The target is the bacterial ribosome-associated translation inhibitor RaiA.

Target sequence: MKLDDIDRVILVKSADVELGSALPQHVRESITRVARKYFGELTAASVYFSHEGPSIRSTFNVQMGSLKMISASSLAPDCYQAFDMALDKAAKQLRRKKRELRDTRPGRPNKLTIPFENPRI

Starting binder sequence: SEREEIKRKIREFIARIKRDGKKYADNPELAKVIAQHLEAAEFLLKEADGMSVKGLKDYYIALLDFYEFFMERILASQ

The predicted pose of the binder on its target:
Amino acid sequence: MKLDDIDRVILVKSADVELGSALPQHVRESITRVARKYFGELTAASVYFSHEGPSIRSTFNVQMGSLKMISASSLAPDCYQAFDMALDKAAKQLRRKKRELRDTRPGRPNKLTIPFENPRI
Amino acid sequence: SEREEIKRKIREFIARIKRDGKKYADNPELAKVIAQHLEAAEFLLKEADGMSVKGLKDYYIALLDFYEFFMERILASQ
């Protein structure tokens, strides 16, 4: 039986950050909006939060149907900013993947050699 | 060192993903997605010496948790 509940396809975890009830809901709603926009079947997604010094790191991983796995990570002063930045990075990659499938030609060759965004430190 | 211990765990994770790829080789779509997870884990190991220990650990845990979550969902739906 297929799971119809978005909460069962999105994992929200934390190592050492208190999440409350509002942040996981924001995460699920935001991911749902991005998934709906790109017409992909959301197979699984995860969002991870941890402290990194005075900042919060959020790591977002997603598998959308037959698209390549997308991973993005961002560092920000709070969980909402960290997640929103990571989601935006992932959404940009999804937009590029969708354009590639349509054979869009903006005059710039696709020369990306990294399979996912690496958060350099 | 802690960095080397995390790298050892990443190598073990990579070996696990490779075994899963062989185990599910007769499902080409699943095997392809498993291979994408392998690429991510191998890239993380390649970049490990250029990352902070905390960043490396956190990224490893995130990838491991996502892989396990992905596999549980896919296998439950099969």

All structures and effects on binding here are a prediction model's presumably reasonable guesses, not measurements.

The first design is Y59F/F69I. The binder's Y59 hydrogen bonds to target S71 and touches F116, while its F69 rests on target V9, I10 and L11. The predicted verdict is reduced binding. No reliable pose emerges, so the lost hydroxyl and the lost ring are both suspects.

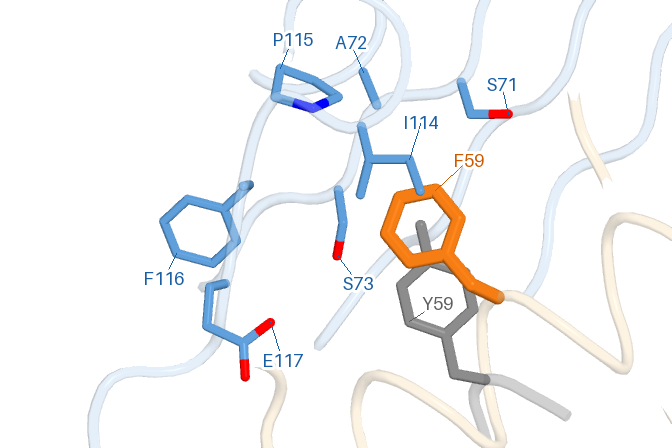
Y59F near target S71 and F116, with the old side chain gray, the new one orange and target residues blue. Each close-up shows one of several predicted models, with close polar atoms joined by dashes; some don't hold up in repeat predictions, and the text doesn't count them.

A62N/R73W changes an alanine lying against target Y48 and T59, and an arginine that touches target V9 and bonds to the backbone of R8. The predicted outcome is a loss of affinity. The binder has no dependable placement, and either change could be responsible.

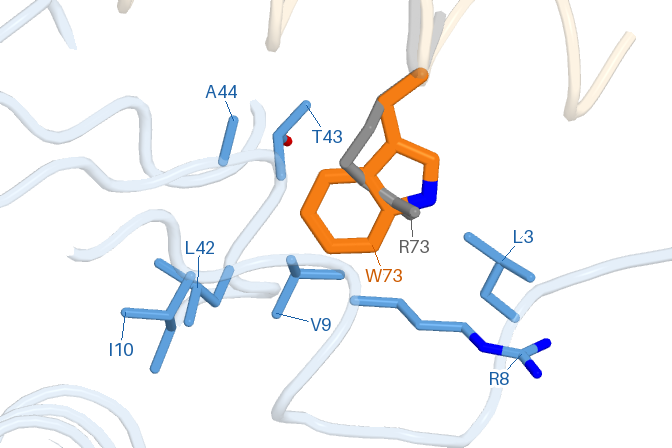
R73W laid onto the parent's pose, near target R8, V9 and I10.

In H37Y/I61M, the original histidine touches target M69 and the isoleucine touches target Y48. The binder is now expected to bind less readily. Its position is too uncertain for contacts to explain why.

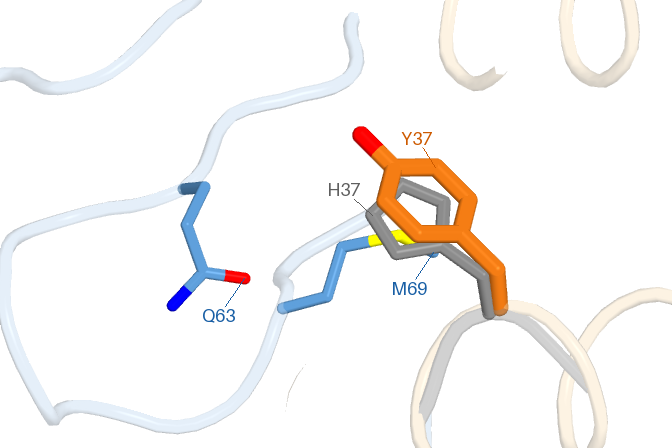
H37Y laid onto the parent's pose, beside target Q63 and M69.

F43D puts an acid in the binder's second helix, replacing a ring that leans on target I114 and F116. In this variant, predicted recognition of the target is greatly improved. D43 forms a salt bridge with target K68, and the pose shifts. Binder K32 and E39 settle against target S66 and K68, binder Q36 trades its contacts with target K68 and M69 for a bond to the G65 backbone, and binder V33 leaves target Q63. Pairing with the lysine probably favors this new seating. F43D becomes the parent sequence, on which further changes are made.

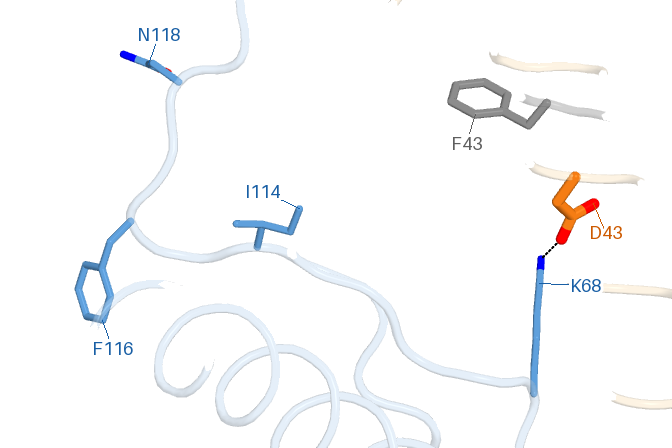
F43D with target K68, I114 and F116.

D58Q/Y59R alters the third helix. D58 touches target Y48 and R57 and hydrogen bonds to S50, close to the like-charged E52. Y59 spreads across target T59, S71, A72 and S73, bonding to the S73 backbone. The computed verdict is sharply reduced binding. Q58 keeps the S50 bond and adds others, but R59 holds only a bond to target S71, and binder K54 loses its bonds to target S50 and H51. The new polar contacts may be poor compensation for the tyrosine's broad packing, though the changes are not separated.

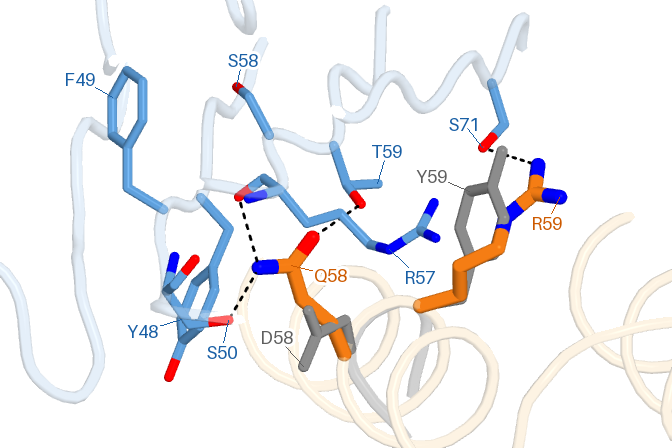
D58Q/Y59R among target S50, R57, T59 and S71.

R73N replaces an arginine that lies along target R8 and bonds to its backbone, despite their shared charge. The prediction is a large loss of affinity, with no trustworthy pose. Asparagine may be too short to reach that backbone, a cost that would outweigh any relief from repulsion.

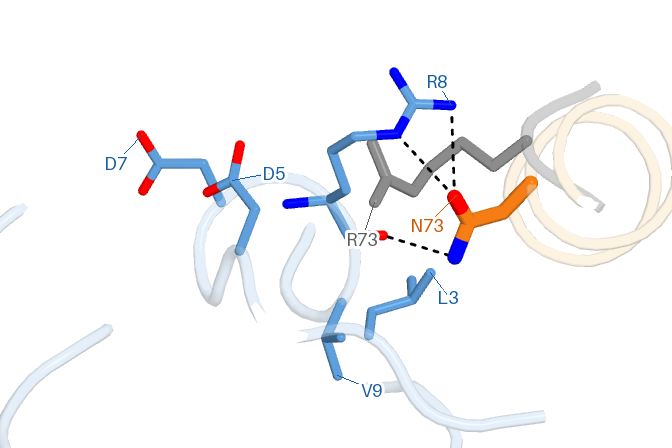
R73N near target D7, R8 and V9.

I61K swaps the isoleucine against target Y48 for lysine. The modelled binder now binds far less readily and finds no clear placement. A flexible, charged side chain is probably a poor substitute for a compact hydrophobic one on that ring.

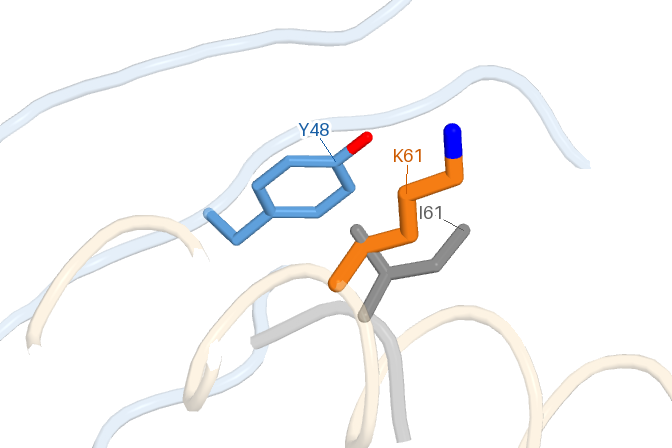
I61K beside target Y48.

G55D adds a side chain where glycine only grazes target R57. Predicted recognition is much poorer than with the parent sequence. An acid beside an arginine sounds attractive, but the model cannot settle on a pose. Perhaps the short aspartate holds its charge where it cannot pair well.

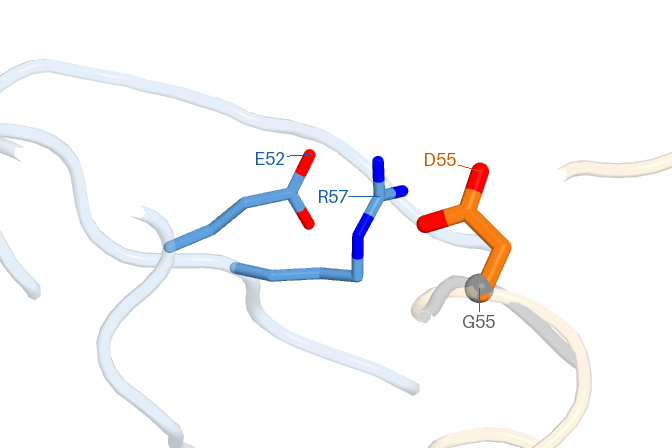
G55D laid onto the parent's pose, with target E52 and R57.

D43Y exchanges the aspartate paired with target K68 for an aromatic ring. The model's verdict is greatly reduced binding. Y43 lies against target I114 and P119, the pose shifts, and the contacts that binder K32, Q36 and E39 gained with F43D disappear. Both rings tried here fare worse than aspartate, suggesting that the salt bridge is worth more than packing near target I114.

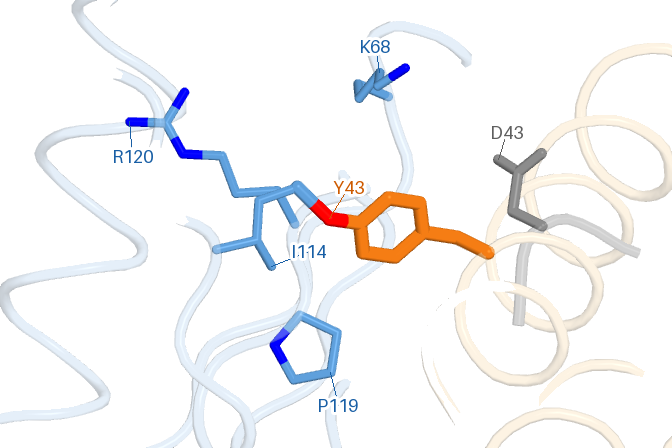
D43Y with target K68, I114 and P119.

I61V/F66A trims two side chains. I61 touches target Y48, and F66 nestles among target A44, A45, S46, N61, Q63 and M69. The expected outcome is a steep drop in affinity, and no convincing complex forms. Removing such a well-surrounded ring plausibly leaves a cavity, although the smaller valine may contribute.

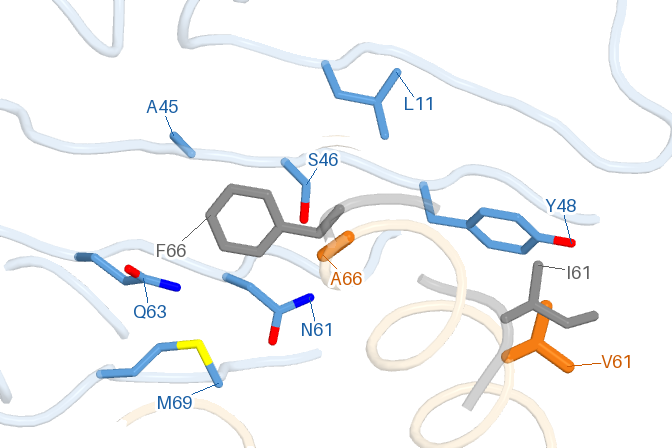
I61V/F66A with target A45, S46, Y48, N61 and M69.

G55E returns to the glycine at the fringe of target R57. The binder is now predicted to bind more readily. E55 lies along that arginine and forms a salt bridge with it. Glutamate is one carbon longer than aspartate, and that reach probably explains why the same charge gives opposite results. The parent sequence now carries F43D/G55E.

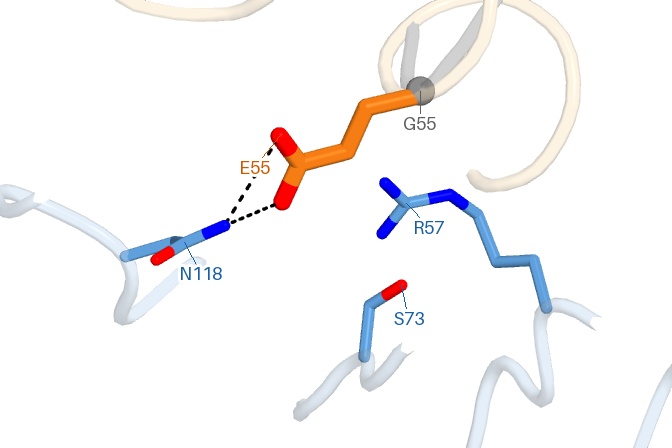
G55E with target R57 and S73.

F69M replaces a ring that sits against target R8 and L11. Computed recognition is poorer than with the parent sequence. M69 keeps only the L11 contact, and farther away binder E55 loses its salt bridge to target R57. A slender methionine seems to cover this patch less well than a flat ring.

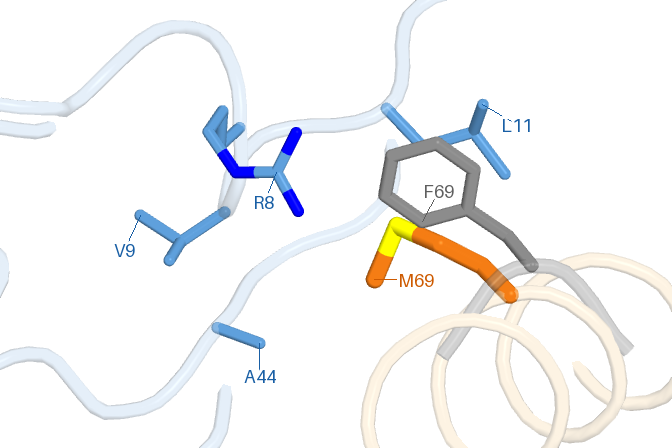
F69M near target R8, V9 and L11.

L63V/R73D shortens a leucine touching target M69 and reverses the charge of the arginine bonded to the target's R8 backbone. The predicted verdict is much weaker binding, without a credible pose. The result fits the idea that position 73 needs arginine's reach, but L63V could share the blame.

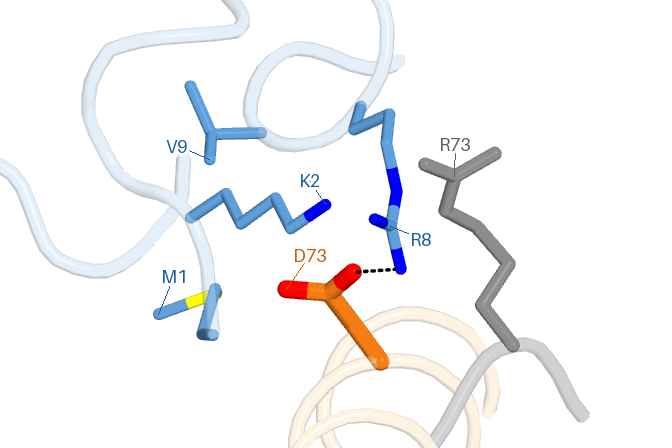
R73D near target K2, R8 and V9.

A62N now comes alone, changing the alanine against target Y48 and T59. The prediction is essentially no change in affinity. N62 touches target S46 and Y48 and hydrogen bonds to S46 and T59, which may only repay the cost of taking an amide out of water. This points to R73W as the likelier problem in A62N/R73W, although the parent differs. A62N is not kept.

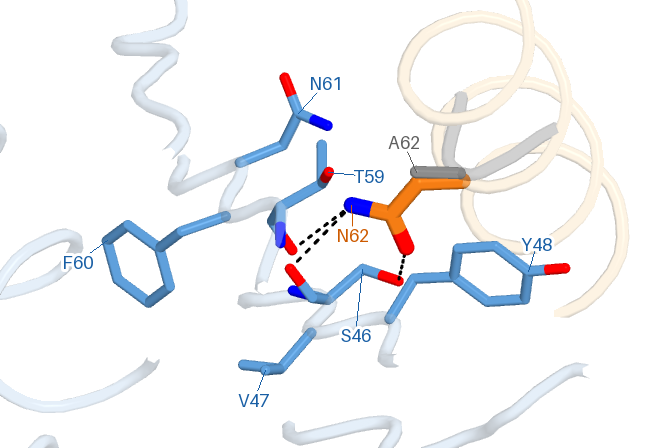
A62N among target S46, Y48 and T59.

E39H replaces a glutamate resting against target K68. The binder is expected to bind about as before. H39 makes no lasting contact with the target, so this interaction appears dispensable, perhaps because binder D43 already pairs with the lysine. The parent sequence keeps E39.

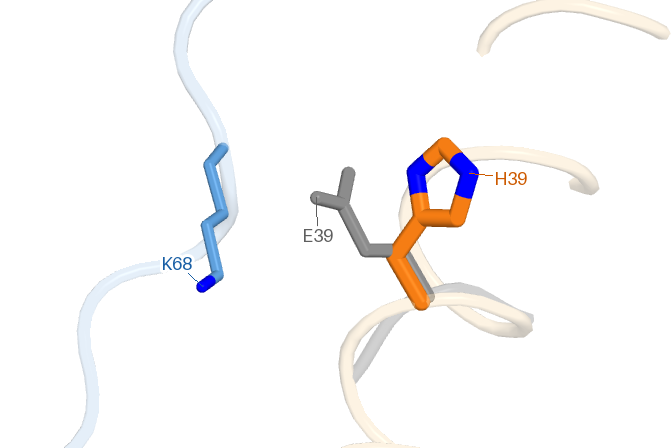
E39H beside target K68.

L64A/F70R changes a leucine with no persistent target contact and a phenylalanine on target V9 and A44. Predicted recognition improves over the parent sequence. A64 also stays clear of the target, R70 lies against target A44 and Q63, and binder F69 gains contact with target I10. Arginine's long stem and polar tip may suit this partly polar spot, though an indirect effect of L64A cannot be excluded. Both changes join the parent sequence.

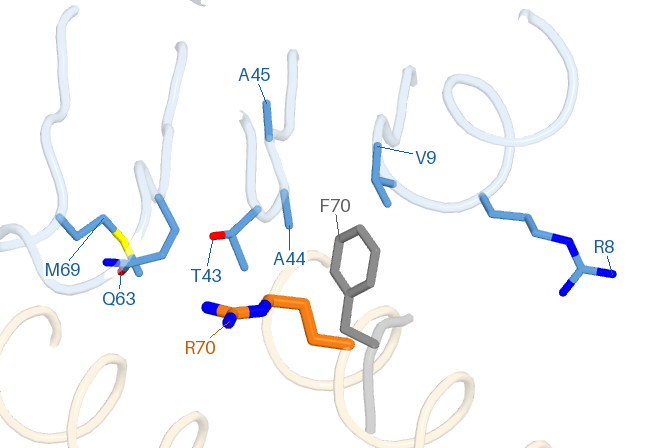
F70R with target V9, A44 and Q63.

G50K/Y59M alters a loop glycine whose backbone bonds to target R120, along with the tyrosine covering target T59 and S71 through S73. The computed verdict is roughly unchanged binding. K50 has no stable partner, M59 still touches target T59 and S71, and binder E55 picks up target S73. Methionine may preserve enough of the tyrosine's packing to stand in for it. Neither change is carried forward.

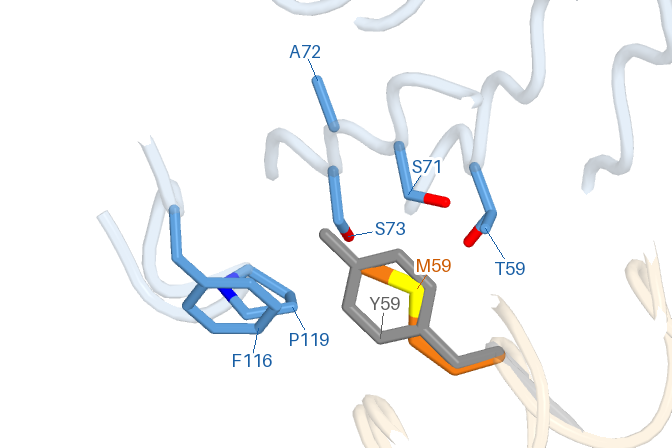
Y59M with target T59, S71, A72 and S73.

F66I puts a branched side chain in place of the ring among target A44, A45, S46, N61 and M69. The predicted outcome is a large loss of affinity. I66 reaches A44 through S46 but misses N61 and M69. Binder A62 also loses target Y48 and T59, and binder F69 loses target I10, so the ring probably helps seat the surrounding helix.

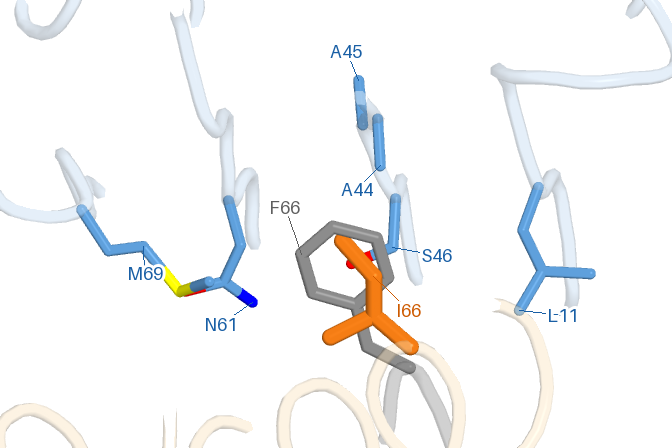
F66I among target A44, S46, N61 and M69.

A62I enlarges the alanine facing target Y48 and T59. The modelled binder binds about as readily as before. I62 adds contacts with target S46 and V47, while binder D58 slips off target R57, so gain and loss may cancel. The parent sequence stays as it is.

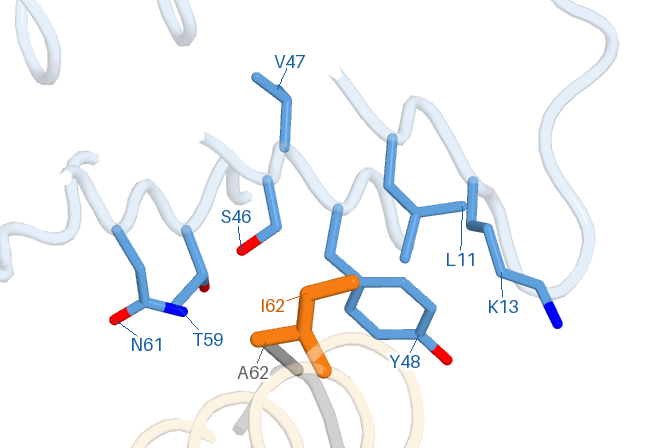
A62I with target S46, V47, Y48 and T59.

The best design overall is F43D/G55E/L64A/F70R, which has a confidently modelled interface and far better predicted binding than the starting sequence.

Final binder sequence: SEREEIKRKIREFIARIKRDGKKYADNPELAKVIAQHLEAAEDLLKEADGMSVKELKDYYIALADFYEFRMERILASQ

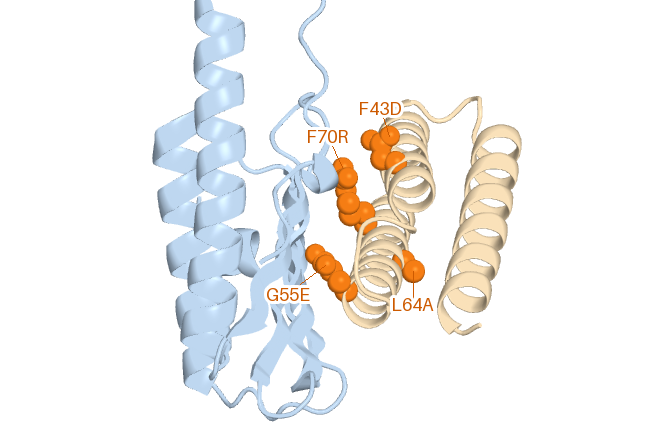
The whole final complex, with the target pale blue, the binder pale orange and side chains that differ from the start as orange spheres.

For RaiA, the predictions favor a binder that lays its third helix across the target's strands. Phenylalanine at binder position 66 bridges target A44 through S46, N61 and M69, and another at 69 covers target R8 through L11. The hydrophobic I61 suits target Y48, and arginine is preferred at 73, beside target R8. Around this core, the model favors acids that can reach the target's basic residues: aspartate at 43 for K68, and glutamate at 55 for R57. Arginine at 70 is favored together with alanine at 64.

There is more freedom at binder position 62, which accepts alanine, asparagine or isoleucine, and at 39, which accepts histidine. Position 59 appears to take tyrosine or methionine, though it is only ever changed alongside another residue. The predictions argue against giving up the rings at 66 and 69, putting lysine at 61, shortening the arginine at 73, using aspartate at 55, or placing an aromatic ring at 43.